# Fitting a nanobody to a cupin barrel

A surface rich in glycine, alanine and proline gives a binder few side chains to grip, leaving it to work with exposed backbone, small nonpolar patches and scattered charges. That was the problem posed by this site on the Cupin 2 conserved barrel domain protein from Aminomonas paucivorans. All structures and binding outcomes described here were computed, and none was measured.

Target sequence, possibly one domain of the protein: MEDREPVVKRLKDLRCFTAPDGSHLAEVLHPHREELPGDGAFSLSWASVPPGGATLPHLLEGRTETYWYLEGSGAMTVGESRISVEAGTAVLVPPGTVQWVENPGPGTLAFLCLVSPPWTEESDRRA

Starting nanobody: QVQLQESGGGLVQPGGSLRLSCAASGSTSGIIITGWYRQAPGKQREQVATITSDGIPYYADSVKGRFTISRDNAKNTVYLQMNSLKPEDTAVYYCNALIRRDRYSLAESWGQGTQVTVSS

Modelled complex:
Amino acid sequence: MEDREPVVKRLKDLRCFTAPDGSHLAEVLHPHREELPGDGAFSLSWASVPPGGATLPHLLEGRTETYWYLEGSGAMTVGESRISVEAGTAVLVPPGTVQWVENPGPGTLAFLCLVSPPWTEESDRRA
Amino acid sequence: QVQLQESGGGLVQPGGSLRLSCAASGSTSGIIITGWYRQAPGKQREQVATITSDGIPYYADSVKGRFTISRDNAKNTVYLQMNSLKPEDTAVYYCNALIRRDRYSLAESWGQGTQVTVSS
């Protein structure tokens, strides 16, 4: 019987890149990119929006995206709703719903994105 | 293309007031965020105040309660009312706009700056 070891990720060790929607991203856990224990039900990424920046509008087909804000404050648009966000805020975005984030303030706006089922390039649509 | 023109800078005594204006021209319908940044000699440029297209303002801690940002949509102009000015507010003030150019790209535009000097 094979023992399961924990998977440990540290943000400082992750490769960060700029996504097509303009945010800075690091993939933290993705069951299609690496062998992970568990049922492969979600992907997890870290994202940030620099001061005075924003993301491009997009939606995910067939995926629920949950944001957990870690740092900073700003405004998030989900469909017709406009939401103030700050560290400790969770926002669940239903599948197929247009979303974007604005960071009008002076600090970095940073958050986690949990996507279930796991994010794929094919699911990510510009709006 | 968006062009930004600042005005309203000048010399003022400590405790005084100034009102900066940033007039936007060109393809202004894509502007998402407009704001003011400042740079003193030998220092890094810092955000002072910003305002979203739907009118939500944000301020640096150093200016909260003294500065007010506002917008006039009919004139495509953003204002920075600066009250209770201090020598530490001396800087070149730059207007900046973040623009959604199309569904696939964002762009920035910067003004040329206006000098604010607070001195007795």

Residues are numbered sequentially along each chain, without an antibody numbering scheme. In the starting model, the nanobody's CDR2 and framework Q47 gathered around the target's P104–P106 loop, and CDR1 met target E102 and P104. CDR3 reached from target G53–P57 to R126 and A127. Each candidate carried one replacement and was compared with the best design so far.

## Candidate 1: Y to G at position 58

The nanobody's Y58, in CDR2, lay against target P104 and G105. With glycine in its place, the design ranked higher and became the best design so far.

G58 only grazed those residues. Nanobody I33 shifted from target P104 to G52, and nanobody Q47 lost its contacts with target G105. Removing the ring may have let the nanobody settle more comfortably around the loop.

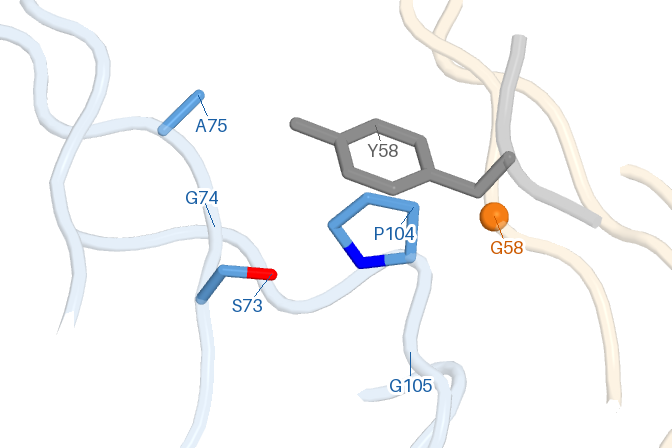
Y to G at position 58 beside target P104 and G105, with the old side chain gray, the new residue orange and the target blue. Only one of the repeated predictions is pictured each time, with dashes for its possible hydrogen bonds; a bond that most other predictions lack is treated as absent in the text.

## Candidate 2: L to R at position 106

In CDR3, L106 rested on target D21 and L56. Arginine here was predicted to be strongly deleterious, and leucine stayed.

No reliable bound arrangement emerged. Although arginine could in principle pair with target D21, the loss of a nonpolar partner for target L56 probably mattered more.

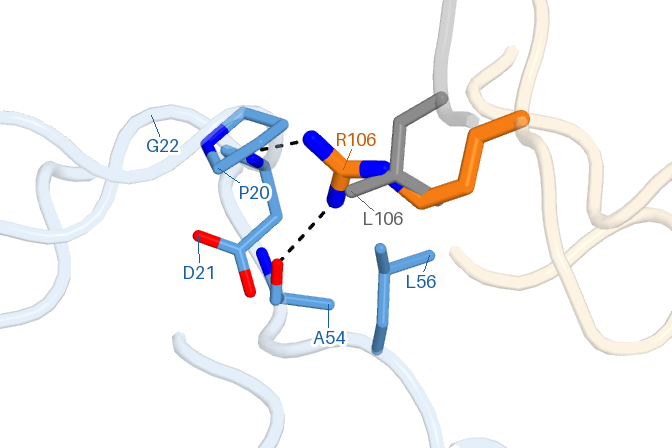
L to R at position 106, with target D21, A54 and L56.

## Candidate 3: Y to E at position 104

The CDR3 residue Y104 leaned on target R126. Predicted affinity increased with glutamate, and the best design so far now carried both G58 and E104.

E104 still lay against target R126. A negative charge near an arginine is a plausible advantage, although the model showed no salt bridge between them.

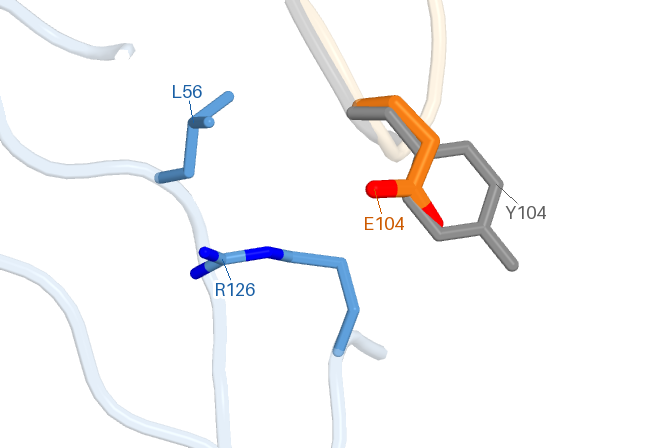
Y to E at position 104, with target L56 and R126.

## Candidate 4: I to L at position 33

The nanobody's I33, in CDR1, sat against target G52. Leucine was predicted to be neutral and was not carried forward.

L33 touched target G52, G53 and P104. Nanobody T50 gained packing against target P104, while nanobody I32 lost target A54. A nonpolar side chain of the same size apparently rearranged the contacts without improving the fit.

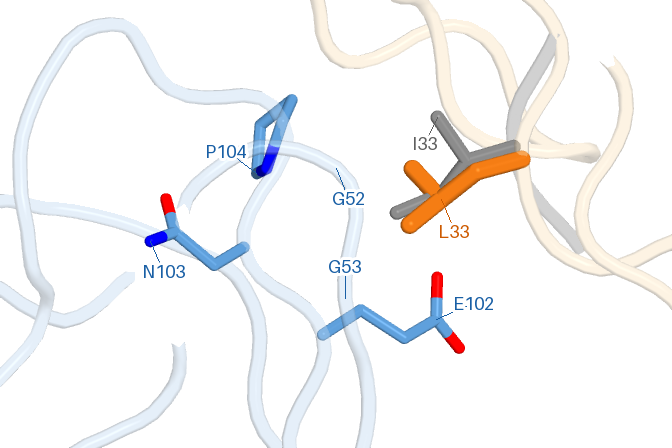
I to L at position 33, with target G52, G53 and P104.

## Candidate 5: T to Q at position 50

T50, in CDR2, formed a hydrogen bond to the backbone of target P104. The glutamine candidate came out far behind in the prediction and was set aside.

The complex could not be modelled with confidence. Glutamine can also form hydrogen bonds, but its polar group sits farther from the main chain and may have overshot a partner that threonine reached neatly.

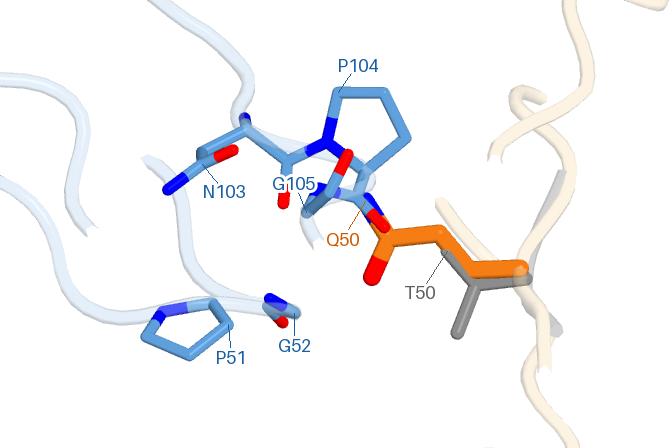
T to Q at position 50, overlaid on the earlier design's pose near target P104 and G105.

## Candidate 6: G to K at position 58

The nanobody's G58 made only glancing contact with target P104 and G105. Predicted affinity decreased sharply with lysine, so glycine remained.

There was no trustworthy pose to inspect. As with the original tyrosine, a large side chain may have obstructed the approach to the target loop.

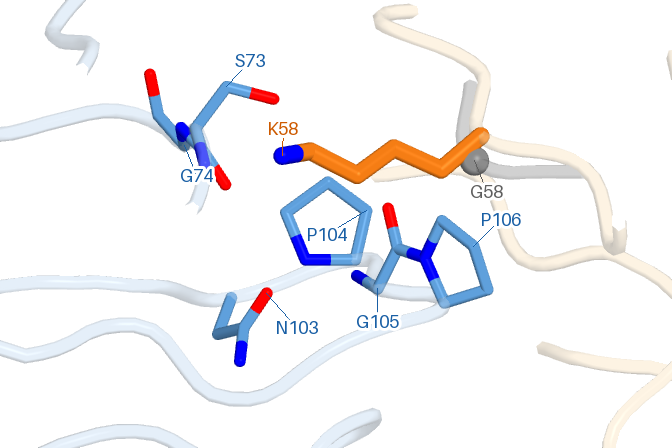
G to K at position 58, overlaid on the earlier design's pose near target G74, P104 and G105.

## Candidate 7: L to R at position 106, alongside E104

Nanobody L106 still contacted target D21 and L56, now in a CDR3 containing E104. On this background, too, arginine ranked far lower and was dropped.

This time a pose was available: R106 lay against target A54 and L56 and hydrogen-bonded to the A54 backbone, but made no salt bridge with target D21. The new bond probably could not repay the cost of placing a charge against a nonpolar patch.

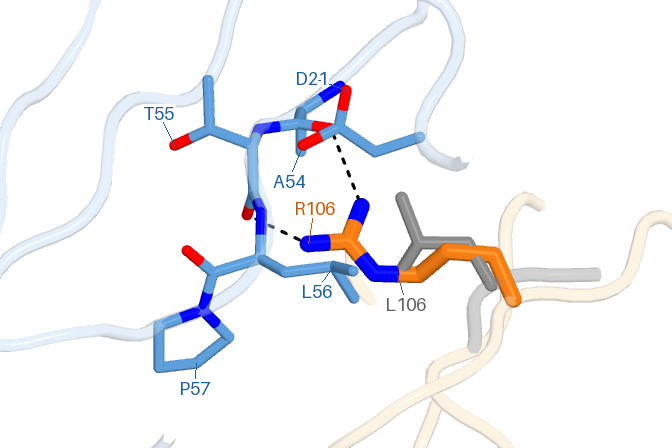
L to R at position 106, with target D21, A54 and L56.

## Candidate 8: L to T at position 98

L98, in CDR3, covered target G53 and A54. Threonine came out behind in the prediction, leaving leucine in place.

T98 exchanged that packing for a hydrogen bond to the backbone of target G52. Nanobody I32 also lost target A54, and nanobody R103 lost its hydrogen bond to the backbone of target R126. Threonine, shorter and branched next to the main chain, seemed poorly shaped to cover this strand.

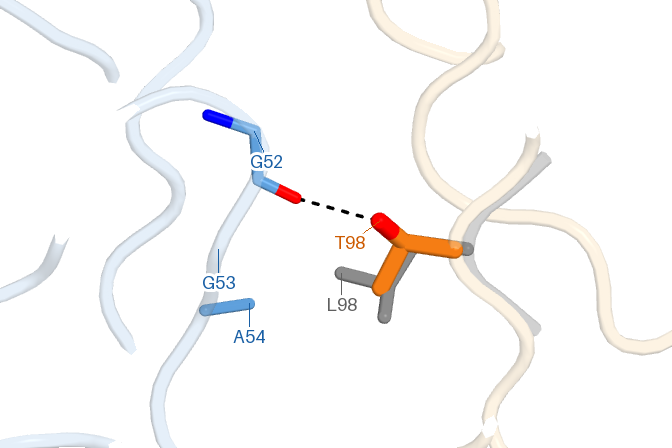
L to T at position 98, with target G52, G53 and A54.

## Candidate 9: I to F at position 33

Phenylalanine replaced the nanobody isoleucine that rested on target G52. The design ranked much lower and was not kept.

The ring spread across target G52, G53 and E102–P104, and nanobody R100 gained contact with target W100. However, nanobody T52 lost target P104 and nanobody L98 lost target A54. The bulky ring may have made its contacts by displacing its neighbors, a reminder that touching more of the target need not improve a design.

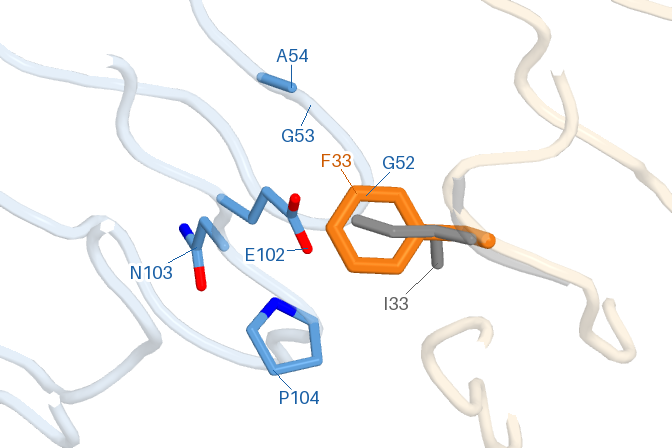
I to F at position 33, with target G52, G53, E102, N103 and P104.

## Candidate 10: R to W at position 103

The CDR3 residue R103 hydrogen-bonded to the backbone of target R126 and lay against target A127. Tryptophan was predicted to be deleterious, and arginine was retained.

W103 packed against both residues without the hydrogen bond. Target A127 ends the modelled chain, and a flexible, positive side chain may suit that terminus better than a rigid ring.

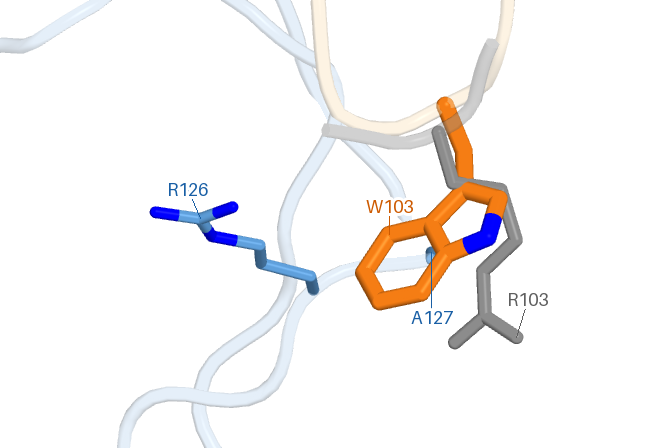
R to W at position 103, with target R126 and A127.

## Candidate 11: R to K at position 103

Lysine was next placed at the same nanobody position, where arginine had met target R126 and A127. Predicted affinity was essentially unchanged, so the best design so far stood.

K103 kept the contact with target A127 but lacked the backbone hydrogen bond. That bond therefore appeared dispensable, pointing to charge or flexibility as the useful property.

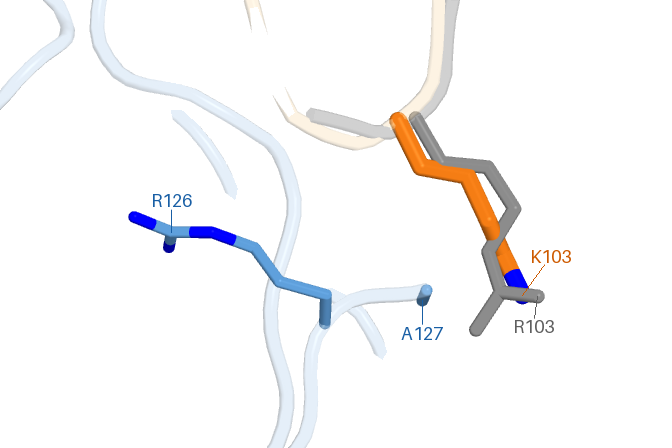
R to K at position 103, with target R126 and A127.

## Candidate 12: G to Y at position 58

This replacement restored the starting tyrosine, now alongside E104, where the nanobody's glycine had just brushed target P104 and G105. It came out far behind in the prediction, and G58 stayed.

Y58 pressed against target G74, P104 and G105. Nanobody I33 moved from target G52 back to P104, which nanobody T50 also packed against. Nanobody I32 lost target A54, and nanobody R103 lost its backbone hydrogen bond. These shifts suggested that the ring altered how the whole nanobody sat.

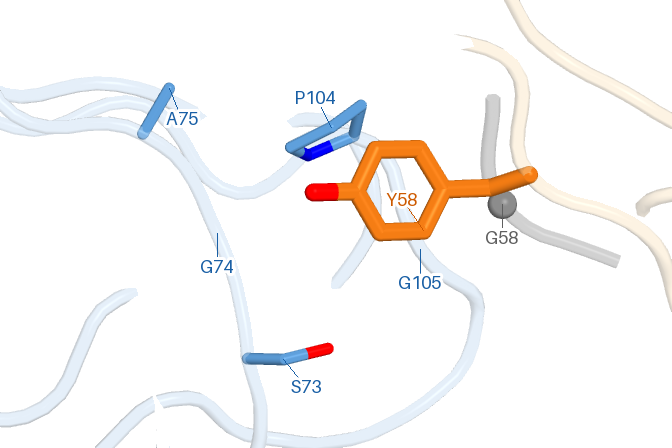
G to Y at position 58, with target G74, P104 and G105.

## Candidate 13: L to I at position 98

Nanobody L98, lying over target G53 and A54, was exchanged for its isomer. Predicted affinity fell steeply, and the replacement was discarded.

No confident model of the complex resulted. Isoleucine shares threonine's branching next to the main chain, so shape may have mattered here even with nonpolar character preserved.

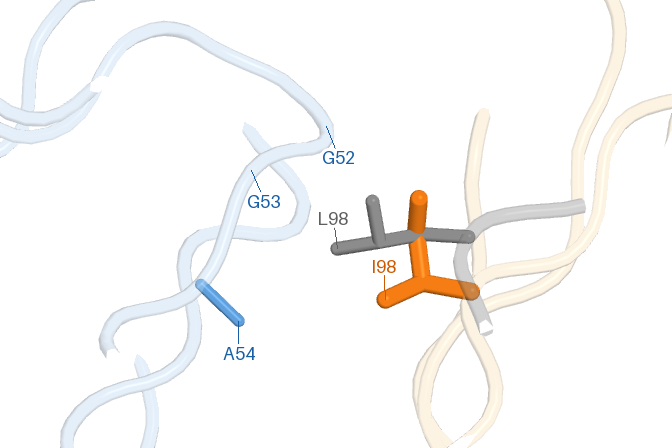
L to I at position 98, with target G52, G53 and A54.

## Candidate 14: T to H at position 50

Histidine took the place of the nanobody threonine that bonded to the backbone of target P104. This candidate ranked far lower, so T50 remained.

Its placement on the target was uncertain. Together with glutamine, it suggested that there was little room for a larger polar group beside the loop.

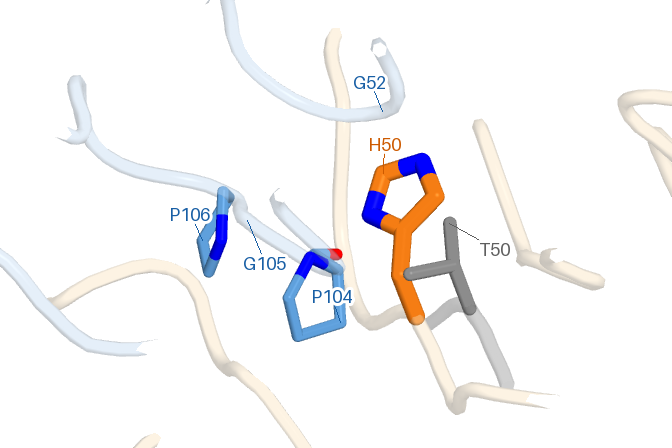
T to H at position 50, with target P104, G105 and P106.

## Candidate 15: R to Y at position 103

Nanobody R103, with its contacts to target R126 and A127, was replaced by tyrosine. The candidate came out behind in the prediction and was not adopted.

Y103 retained only the contact with target A127. Nanobody I32 lost target A54 and E102, while nanobody R100 gained target W100. Both aromatic replacements had now ranked lower while lysine had held level, consistent with a preference for a flexible, positive side chain.

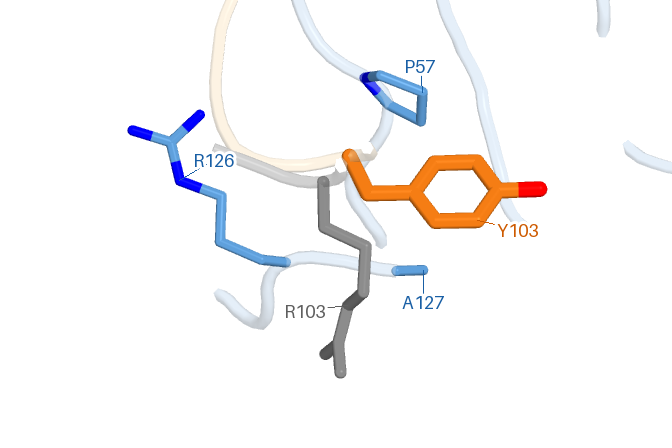
R to Y at position 103, with target P57, R126 and A127.

## Candidate 16: I to T at position 33

Nanobody I33, against target G52, gave way to threonine. The replacement was predicted to be highly deleterious, and isoleucine stayed.

The prediction offered no dependable pose. A shorter, more polar side chain may have failed to fill the space over the target glycine.

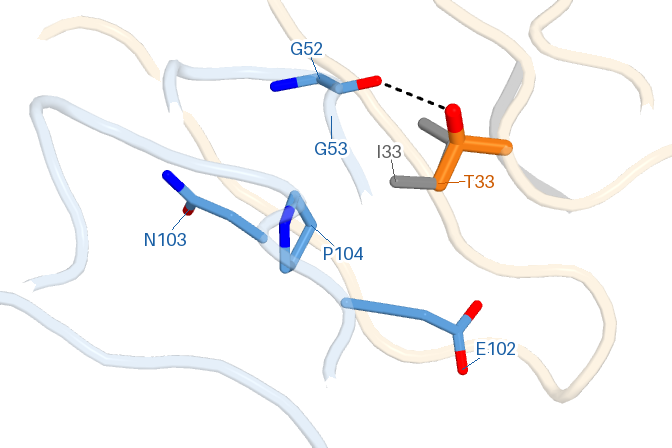
I to T at position 33, with target G52, G53 and P104.

## Candidate 17: Y to N at position 59

Y59, in CDR2, only skimmed target P106. With asparagine, the design ranked about level and was not carried forward.

N59 was equally peripheral, which probably explained the tolerance. Elsewhere, nanobody R103 gained a hydrogen bond to the backbone of target A127, and nanobody Q47 lost its packing against target P106.

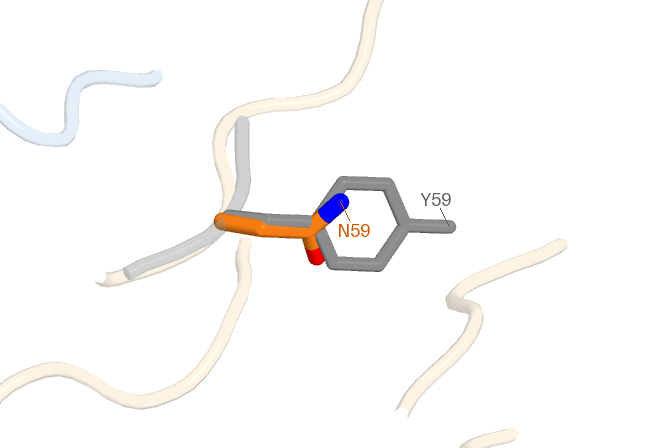
Y to N at position 59, with no target residue near enough to be drawn.

## Candidate 18: I to V at position 33

Valine shortened the nanobody side chain that met target G52 by one carbon. Predicted affinity decreased greatly, and I33 was kept.

Again, no binding arrangement was convincing. Since valine is nonpolar, polarity alone could not explain the results at this position. Size seemed the better explanation, with isoleucine and leucine fitting between residues that were too short and a ring that was too large.

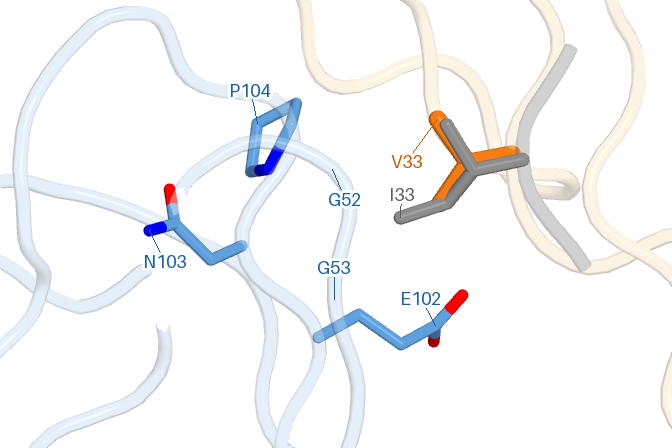
I to V at position 33, with target G52, G53 and P104.

## The resulting design

The best design overall was candidate 3, combining Y to G at position 58 with Y to E at position 104. It ranked far higher than the starting nanobody, and its predicted interface was moderately confident.

Final sequence: QVQLQESGGGLVQPGGSLRLSCAASGSTSGIIITGWYRQAPGKQREQVATITSDGIPGYADSVKGRFTISRDNAKNTVYLQMNSLKPEDTAVYYCNALIRRDRESLAESWGQGTQVTVSS

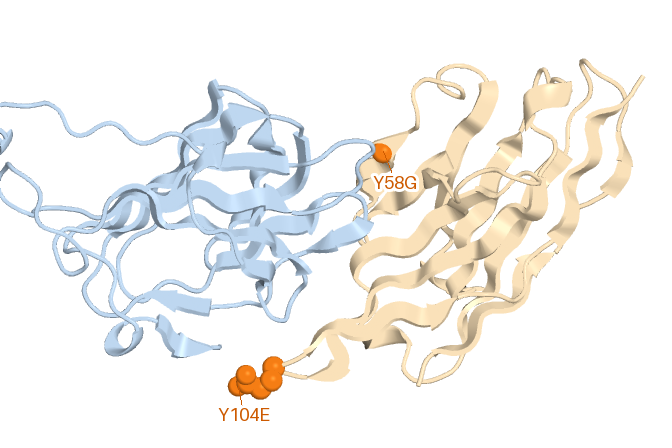
The whole final complex, with the target pale blue, the nanobody pale orange and the replaced positions 58 and 104 shown as orange spheres.

## What this target wants from a binder

Over the target's G52–L56 stretch, the predictions favored closely fitted nonpolar side chains: isoleucine or leucine at nanobody position 33, and leucine at 98 and 106. Beside the target's P104–P106 loop, they favored small residues, with threonine at nanobody position 50 bonding to the backbone and glycine at 58 leaving room. Near target R126 and A127, they favored glutamate at nanobody position 104 and arginine or lysine at 103.

The modelled interface also relied on nanobody I32, Q47, T52 and R100, and on a salt bridge from nanobody D54 to target R82, but these positions were not varied. On the nanobody, the predictions argued against larger residues at 50 and 58, shorter or aromatic ones at 33, branching next to the main chain at 98, rings at 103 and arginine at 106. Extra contacts or a new hydrogen bond were not enough when a side chain's shape or chemistry appeared to suit its patch poorly.